A glycine in a loop just past a helix was the most distinctive residue of this site on the excisionase from Hyphomicrobiales. Having no side chain, it left its backbone open to the starting antibody Fv. All structures and binding effects here were computed, and none was tested by experiment.

Target sequence: MNTVQNDAVAYSVADAARVSGMGRSTVYNAISAGELKARKLGKRTVVLRTDLEEWLAGAPIYSAETKADCPANRAA

Starting Fv, the first parent sequence: VH: QVQLVQSGAEVKKPGSSVKVSCKASGGSFSNYAYGWVRQAPGQGLEWMGVINLVIDKTDYPQRFQGRVTITADESTATAYMELRSLRSDDTAVYYCARAIEGPRTGNALEYWGQGTLVTVSS VL: DIQMTQSPSSLSASVGDRVTITCRASDMIRNYLNWYQHKPGEAPKLLIYSASRLHTGVPSRFSGSGSGTDFTLTINNLQPEDFATYYCQQHIGMKSSFGGGTKVEIK

Numbering ran sequentially along each chain, not by an antibody scheme. Binder residues are marked heavy or light, and unmarked ones belong to the target. Heavy Arg104, Thr105 and Gly106 in CDR-H3 hydrogen bonded to that glycine, Gly34, backbone to backbone. CDR-H2 lay against the helix bearing Tyr28, Ile31 and Ser32 and reached the strand bearing Lys40, while light Tyr32 met Glu35.

Under heavy V54E and E101Y, predicted affinity fell sharply. Heavy Val54 had packed against Ala38 and Arg39, and heavy Glu101 had formed a salt bridge with Lys37. The mutant could not be placed reliably on the target. A charge in a snug spot or a bulky ring in CDR-H3 could each have been responsible.

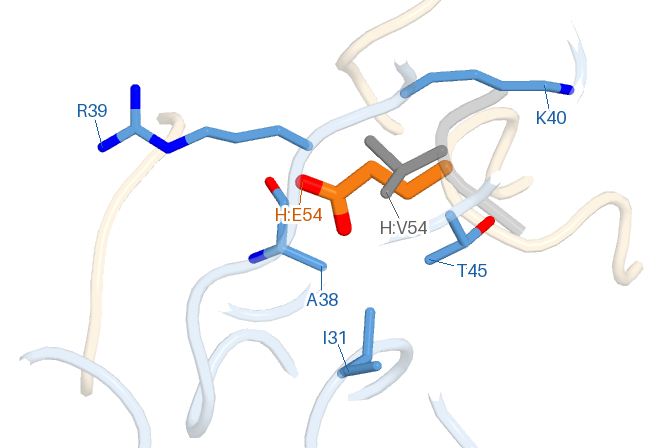
Heavy V54E near Ile31, Ala38, Arg39, Lys40 and Thr45, with the old side chain gray, the new one orange and target residues blue. Each close-up shows one of several predicted models, with close polar atoms joined by dashes; the description keeps to bonds found in a majority of the models.

Heavy G102S made the binder a worse one in the model. The CDR-H3 glycine had only grazed Gly34 and Lys37, and serine grazed Gly34 alone. So small a contact change explained little, though the loop may have needed glycine's flexibility.

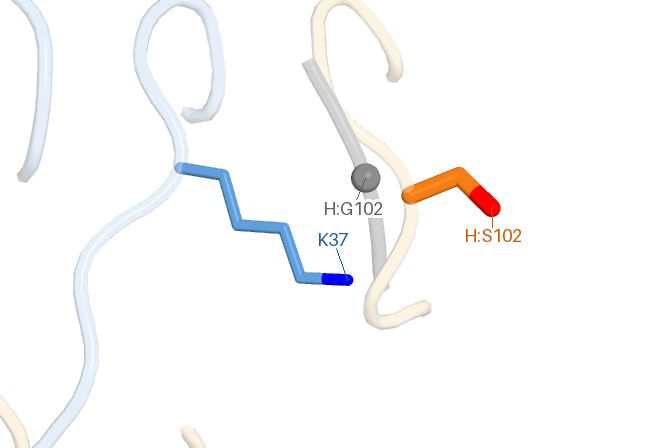
Heavy G102S beside Lys37.

As for the heavy D56Q mutant, it was predicted to bind worse. The CDR-H2 aspartate had formed a salt bridge with Lys40, which neutral glutamine merely brushed. Losing the charge pair was the likely cost.

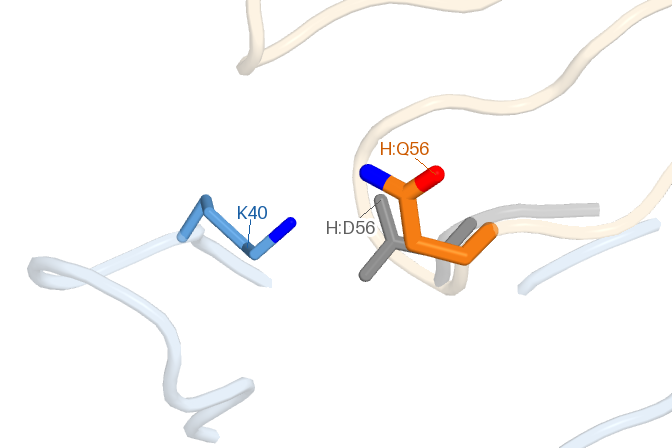
Heavy D56Q beside Lys40.

Carrying heavy G102D and N107E with light G93L, the binder was badly impaired in predicted binding against the parent sequence. Heavy Asn107 had hydrogen bonded to the Ser32 backbone, and both glycines had sat at the fringe of the interface. No dependable bound structure emerged, so the cause remained open.

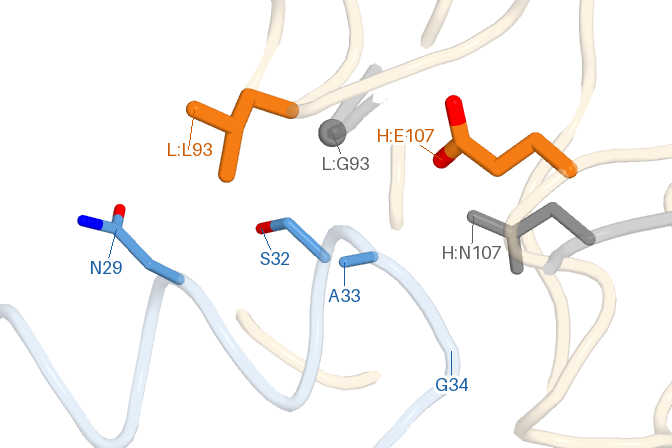
Light G93L and heavy N107E near Asn29, Ser32, Ala33 and Gly34.

Under heavy L53E and R104Y, predicted affinity went up. Heavy Glu53 kept the leucine's backbone hydrogen bond to Lys40. Heavy Tyr104 retained the arginine's bonds to the Gly34, Glu35 and Trp55 backbones and its packing on Gly58. It added packing against Glu35 and Trp55 and a hydrogen bond to the Ala59 backbone. A flat ring plausibly filled this surface better, although neither swap was tested alone. Both entered the parent sequence.

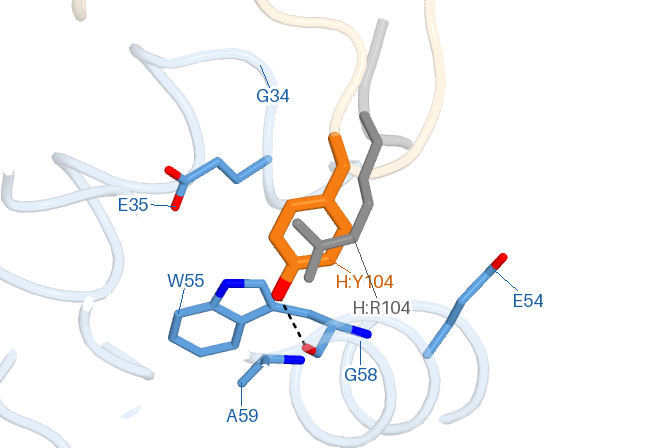
Heavy R104Y among Gly34, Glu35, Glu54, Trp55, Gly58 and Ala59.

Heavy E53K and G106D with light Y32K made modeled binding far worse. The old residues had hydrogen bonded to Lys40, Gly34 and Glu35, respectively, and the mutant found no convincing fit. Crowding at Gly34, charge repulsion near Lys40 and loss of the ring against Glu35 were all possible reasons.

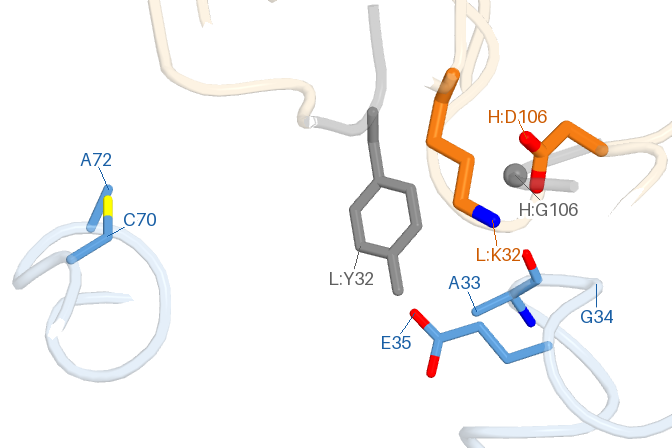
Light Y32K and heavy G106D near Ala33, Gly34, Glu35, Cys70 and Ala72.

The heavy E101N mutant was predicted to bind better. It gave up the packing and salt bridge with Lys37 for a hydrogen bond to the Ala38 backbone, while heavy Thr105 lost a bond to Gly34. A short amide aimed at the main chain apparently served better than pairing with a flexible lysine. The swap was kept.

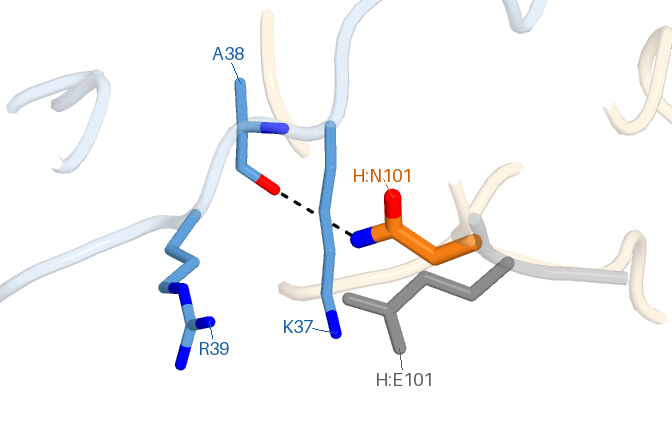
Heavy E101N beside Lys37, Ala38 and Arg39.

Carrying light R30K, H91M and G93E, the binder improved on the parent sequence in predicted binding. Light Lys30 in CDR-L1 preserved the arginine's salt bridge with Glu35. In CDR-L3, light position 91 had no lasting target contact before or after, while light Glu93 rested against Ala33, which the glycine had only skimmed. That packing may have helped, but no swap was isolated. All three were carried forward.

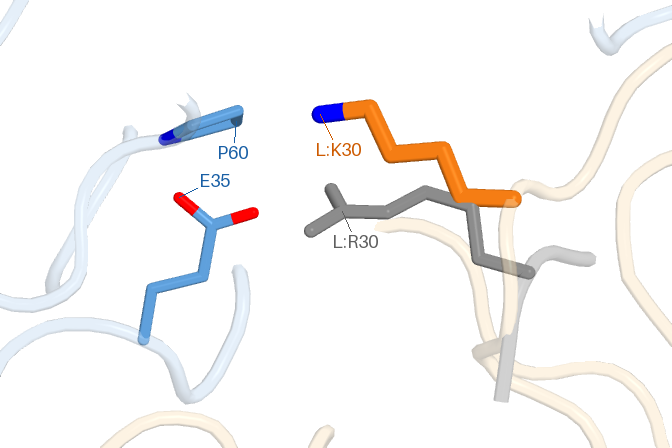
Light R30K with Glu35 and Pro60.

Under light Y32H, predicted affinity dropped steeply. Like tyrosine, histidine packed against Glu35 and hydrogen bonded to it. Elsewhere, heavy Pro103 gained packing on Lys37 and light Glu93 on Asn29, while heavy Asn31 lost its packing on Arg39 and heavy Tyr104 its bond to Ala59. The smaller ring may have shifted the fit, but the contacts did not explain so large a loss.

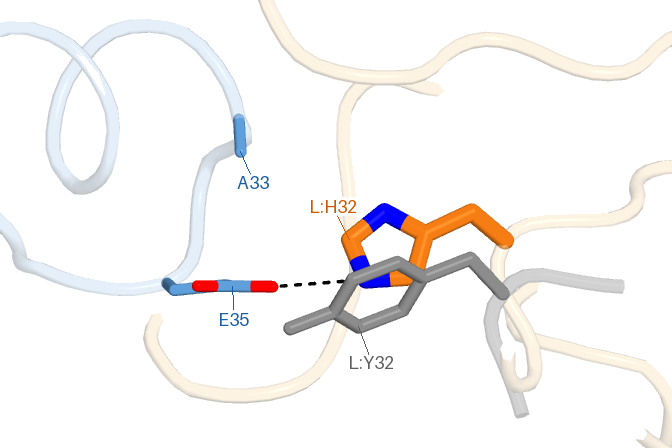
Light Y32H beside Ala33 and Glu35.

Heavy V54I with Y104F left modeled binding about the same. Isoleucine reproduced valine's contacts with Ala38, Arg39 and Thr45. Phenylalanine kept the ring packing and the main-chain bonds but lost the hydrogen bonds to Trp55 and Ala59. Unless the swaps offset each other, the ring mattered more than its hydroxyl. The parent sequence stayed unchanged.

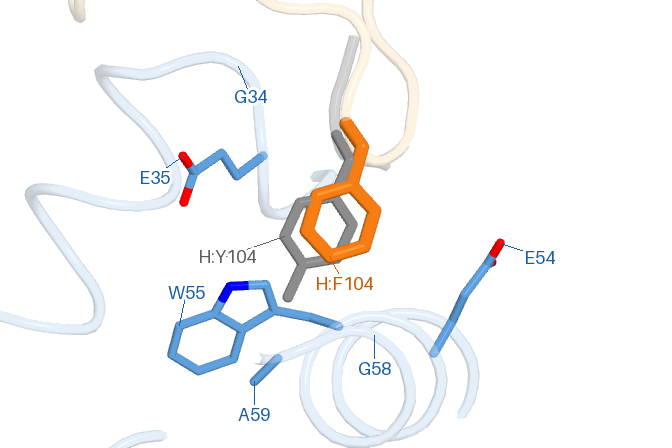
Heavy Y104F among Gly34, Glu35, Glu54, Trp55, Gly58 and Ala59.

As for the heavy G106W mutant, it was expected to bind far worse. The glycine had bonded backbone to backbone with Gly34, and with tryptophan the model settled on no reliable complex. So close an approach probably left no room for an indole ring.

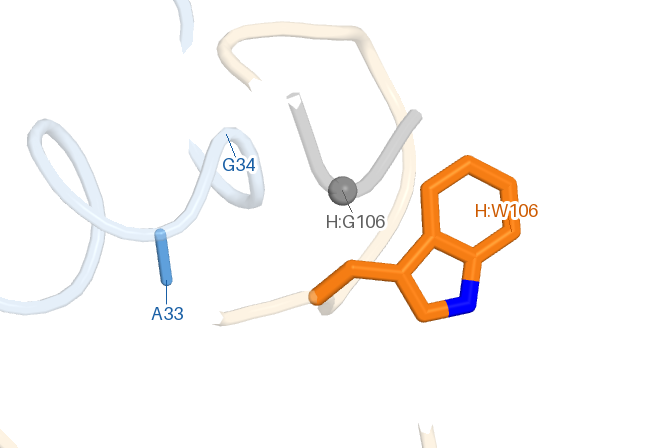
Heavy G106W beside Ala33 and Gly34.

Carrying heavy N31W, V54G and Y104T, the binder was severely impaired in predicted binding. Heavy Asn31 in CDR-H1 had packed on Arg39 and bonded to the Lys40 backbone. Tryptophan added bulk there, while the other swaps removed side chains that had packed against Ala38 and Trp55. The mutant's placement was too uncertain to separate these effects.

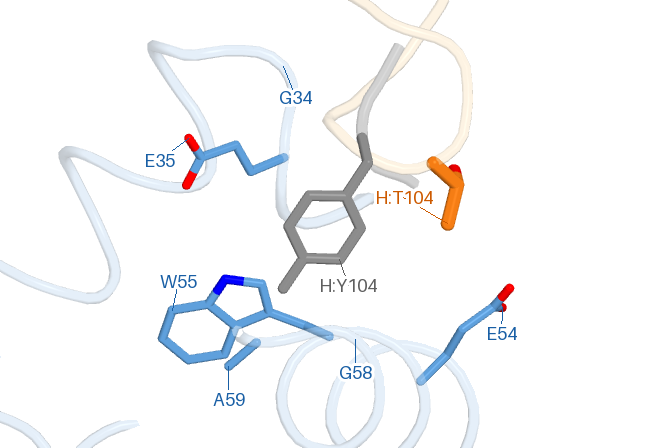
Heavy Y104T, laid onto the parent sequence's pose, near Gly34, Glu35, Trp55, Gly58 and Ala59.

Under heavy I55W and N107L with light E93L, computed affinity fell a long way. Heavy Ile55 had nestled against Tyr28, Ile31 and Ser32, heavy Asn107 had bonded to the Ser32 backbone, and light Glu93 had leaned on Ala33. No trustworthy binding mode remained. Tryptophan may have overfilled the helix face, and a leucine side chain could not replace asparagine's hydrogen bond.

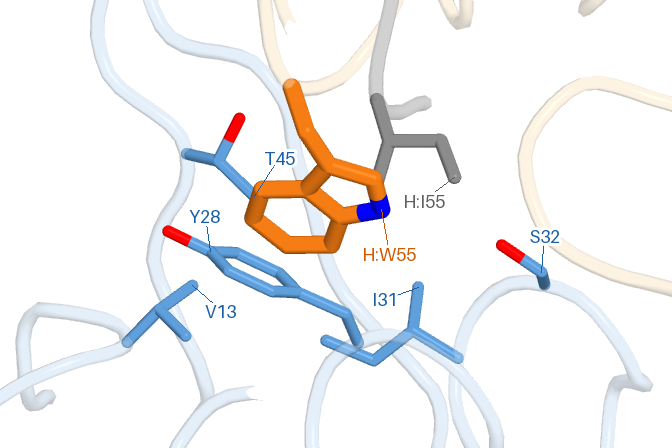
Heavy I55W near Val13, Tyr28, Ile31, Ser32 and Thr45.

Heavy N101F made the binder far worse in the model. The hydrogen bond to Ala38 disappeared, the ring packed on Gly34, and the Fv shifted. Heavy Pro103 moved from Glu54 to Glu35 and Leu36, heavy Asn31 traded packing on Arg39 for Lys40, and heavy Tyr104 lost its backbone bond to Gly34. The ring seemed to push CDR-H3 out of register, which could also have happened with the earlier tyrosine here.

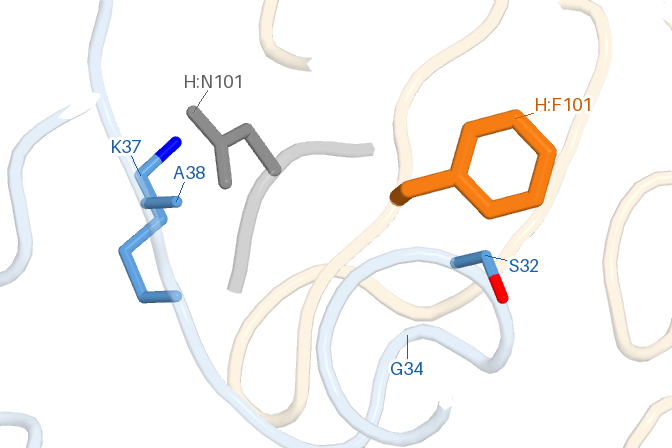
Heavy N101F near Ser32, Gly34, Lys37 and Ala38.

The heavy G102I, Y104D and G106F mutant was predicted to bind much more weakly. It enlarged both CDR-H3 glycines near Gly34 and replaced the ring beside Glu35 with a like charge. The model gave no credible arrangement, consistent with the earlier single swaps at those glycines.

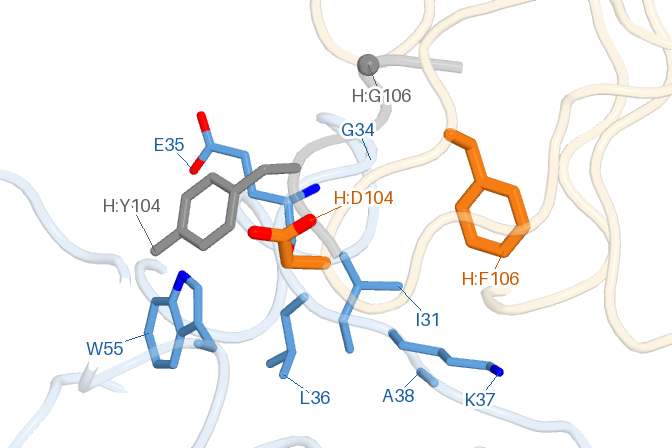
Heavy Y104D and G106F, laid onto the parent sequence's pose, near Ile31, Gly34, Glu35, Lys37 and Trp55.

Carrying heavy N52F, V54I and Y104R, the binder fell far below the parent sequence in predicted binding. Heavy Asn52 had just brushed Ser32, whereas phenylalanine packed on Ile31, and light Glu93 gained packing on Ser32. Heavy Ile54 again matched valine. Arginine kept the main-chain bonds and the Gly58 contact but lost the packing on Glu35 and Trp55 and the bonds to Trp55 and Ala59. Since V54I had appeared tolerable, the lost tyrosine or the added bulk in CDR-H2 seemed the likelier cause.

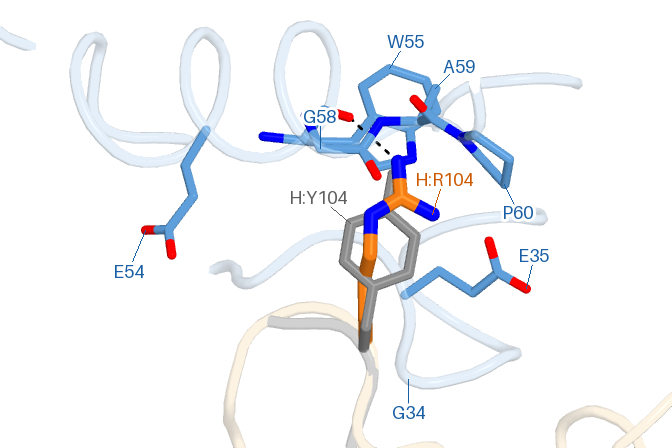
Heavy Y104R among Gly34, Glu35, Glu54, Trp55, Gly58, Ala59 and Pro60.

The best design combined heavy L53E, E101N and R104Y with light R30K, H91M and G93E. Its interface was modeled with confidence, and it was predicted to bind far better than the start.

Final sequence: VH: QVQLVQSGAEVKKPGSSVKVSCKASGGSFSNYAYGWVRQAPGQGLEWMGVINEVIDKTDYPQRFQGRVTITADESTATAYMELRSLRSDDTAVYYCARAINGPYTGNALEYWGQGTLVTVSS VL: DIQMTQSPSSLSASVGDRVTITCRASDMIKNYLNWYQHKPGEAPKLLIYSASRLHTGVPSRFSGSGSGTDFTLTINNLQPEDFATYYCQQMIEMKSSFGGGTKVEIK

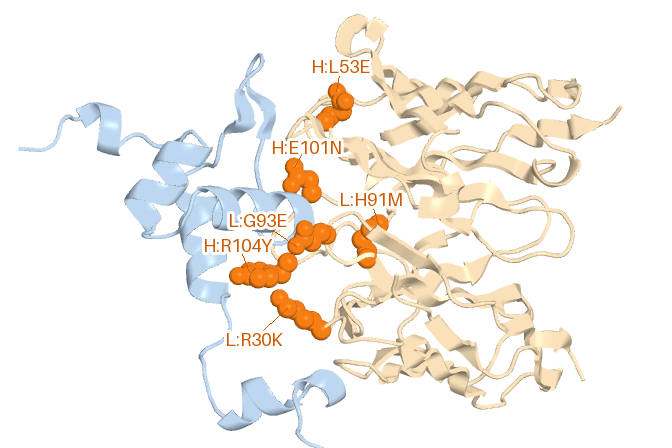
The final complex, with the target pale blue, the binder pale orange and side chains that differ from the start as orange spheres.

Overall, the predictions favored a CDR-H3 lying close along the backbone around Gly34, with glycines at heavy 102 and 106, a short polar asparagine at heavy 101 for Ala38, and an aromatic ring at heavy 104 against Glu35, Trp55 and Gly58. They favored an acid at heavy 56 for Lys40, and tyrosine at light 32 with a basic residue at light 30 for Glu35. Branched aliphatic residues at heavy 54 and 55 and asparagines at heavy 31 and 107 also carried the interface, though these were varied only in combination. The clearest things to avoid were large rings at heavy 101 or 106, a side chain at heavy 102, loss of the charge at heavy 56 and a smaller ring at light 32.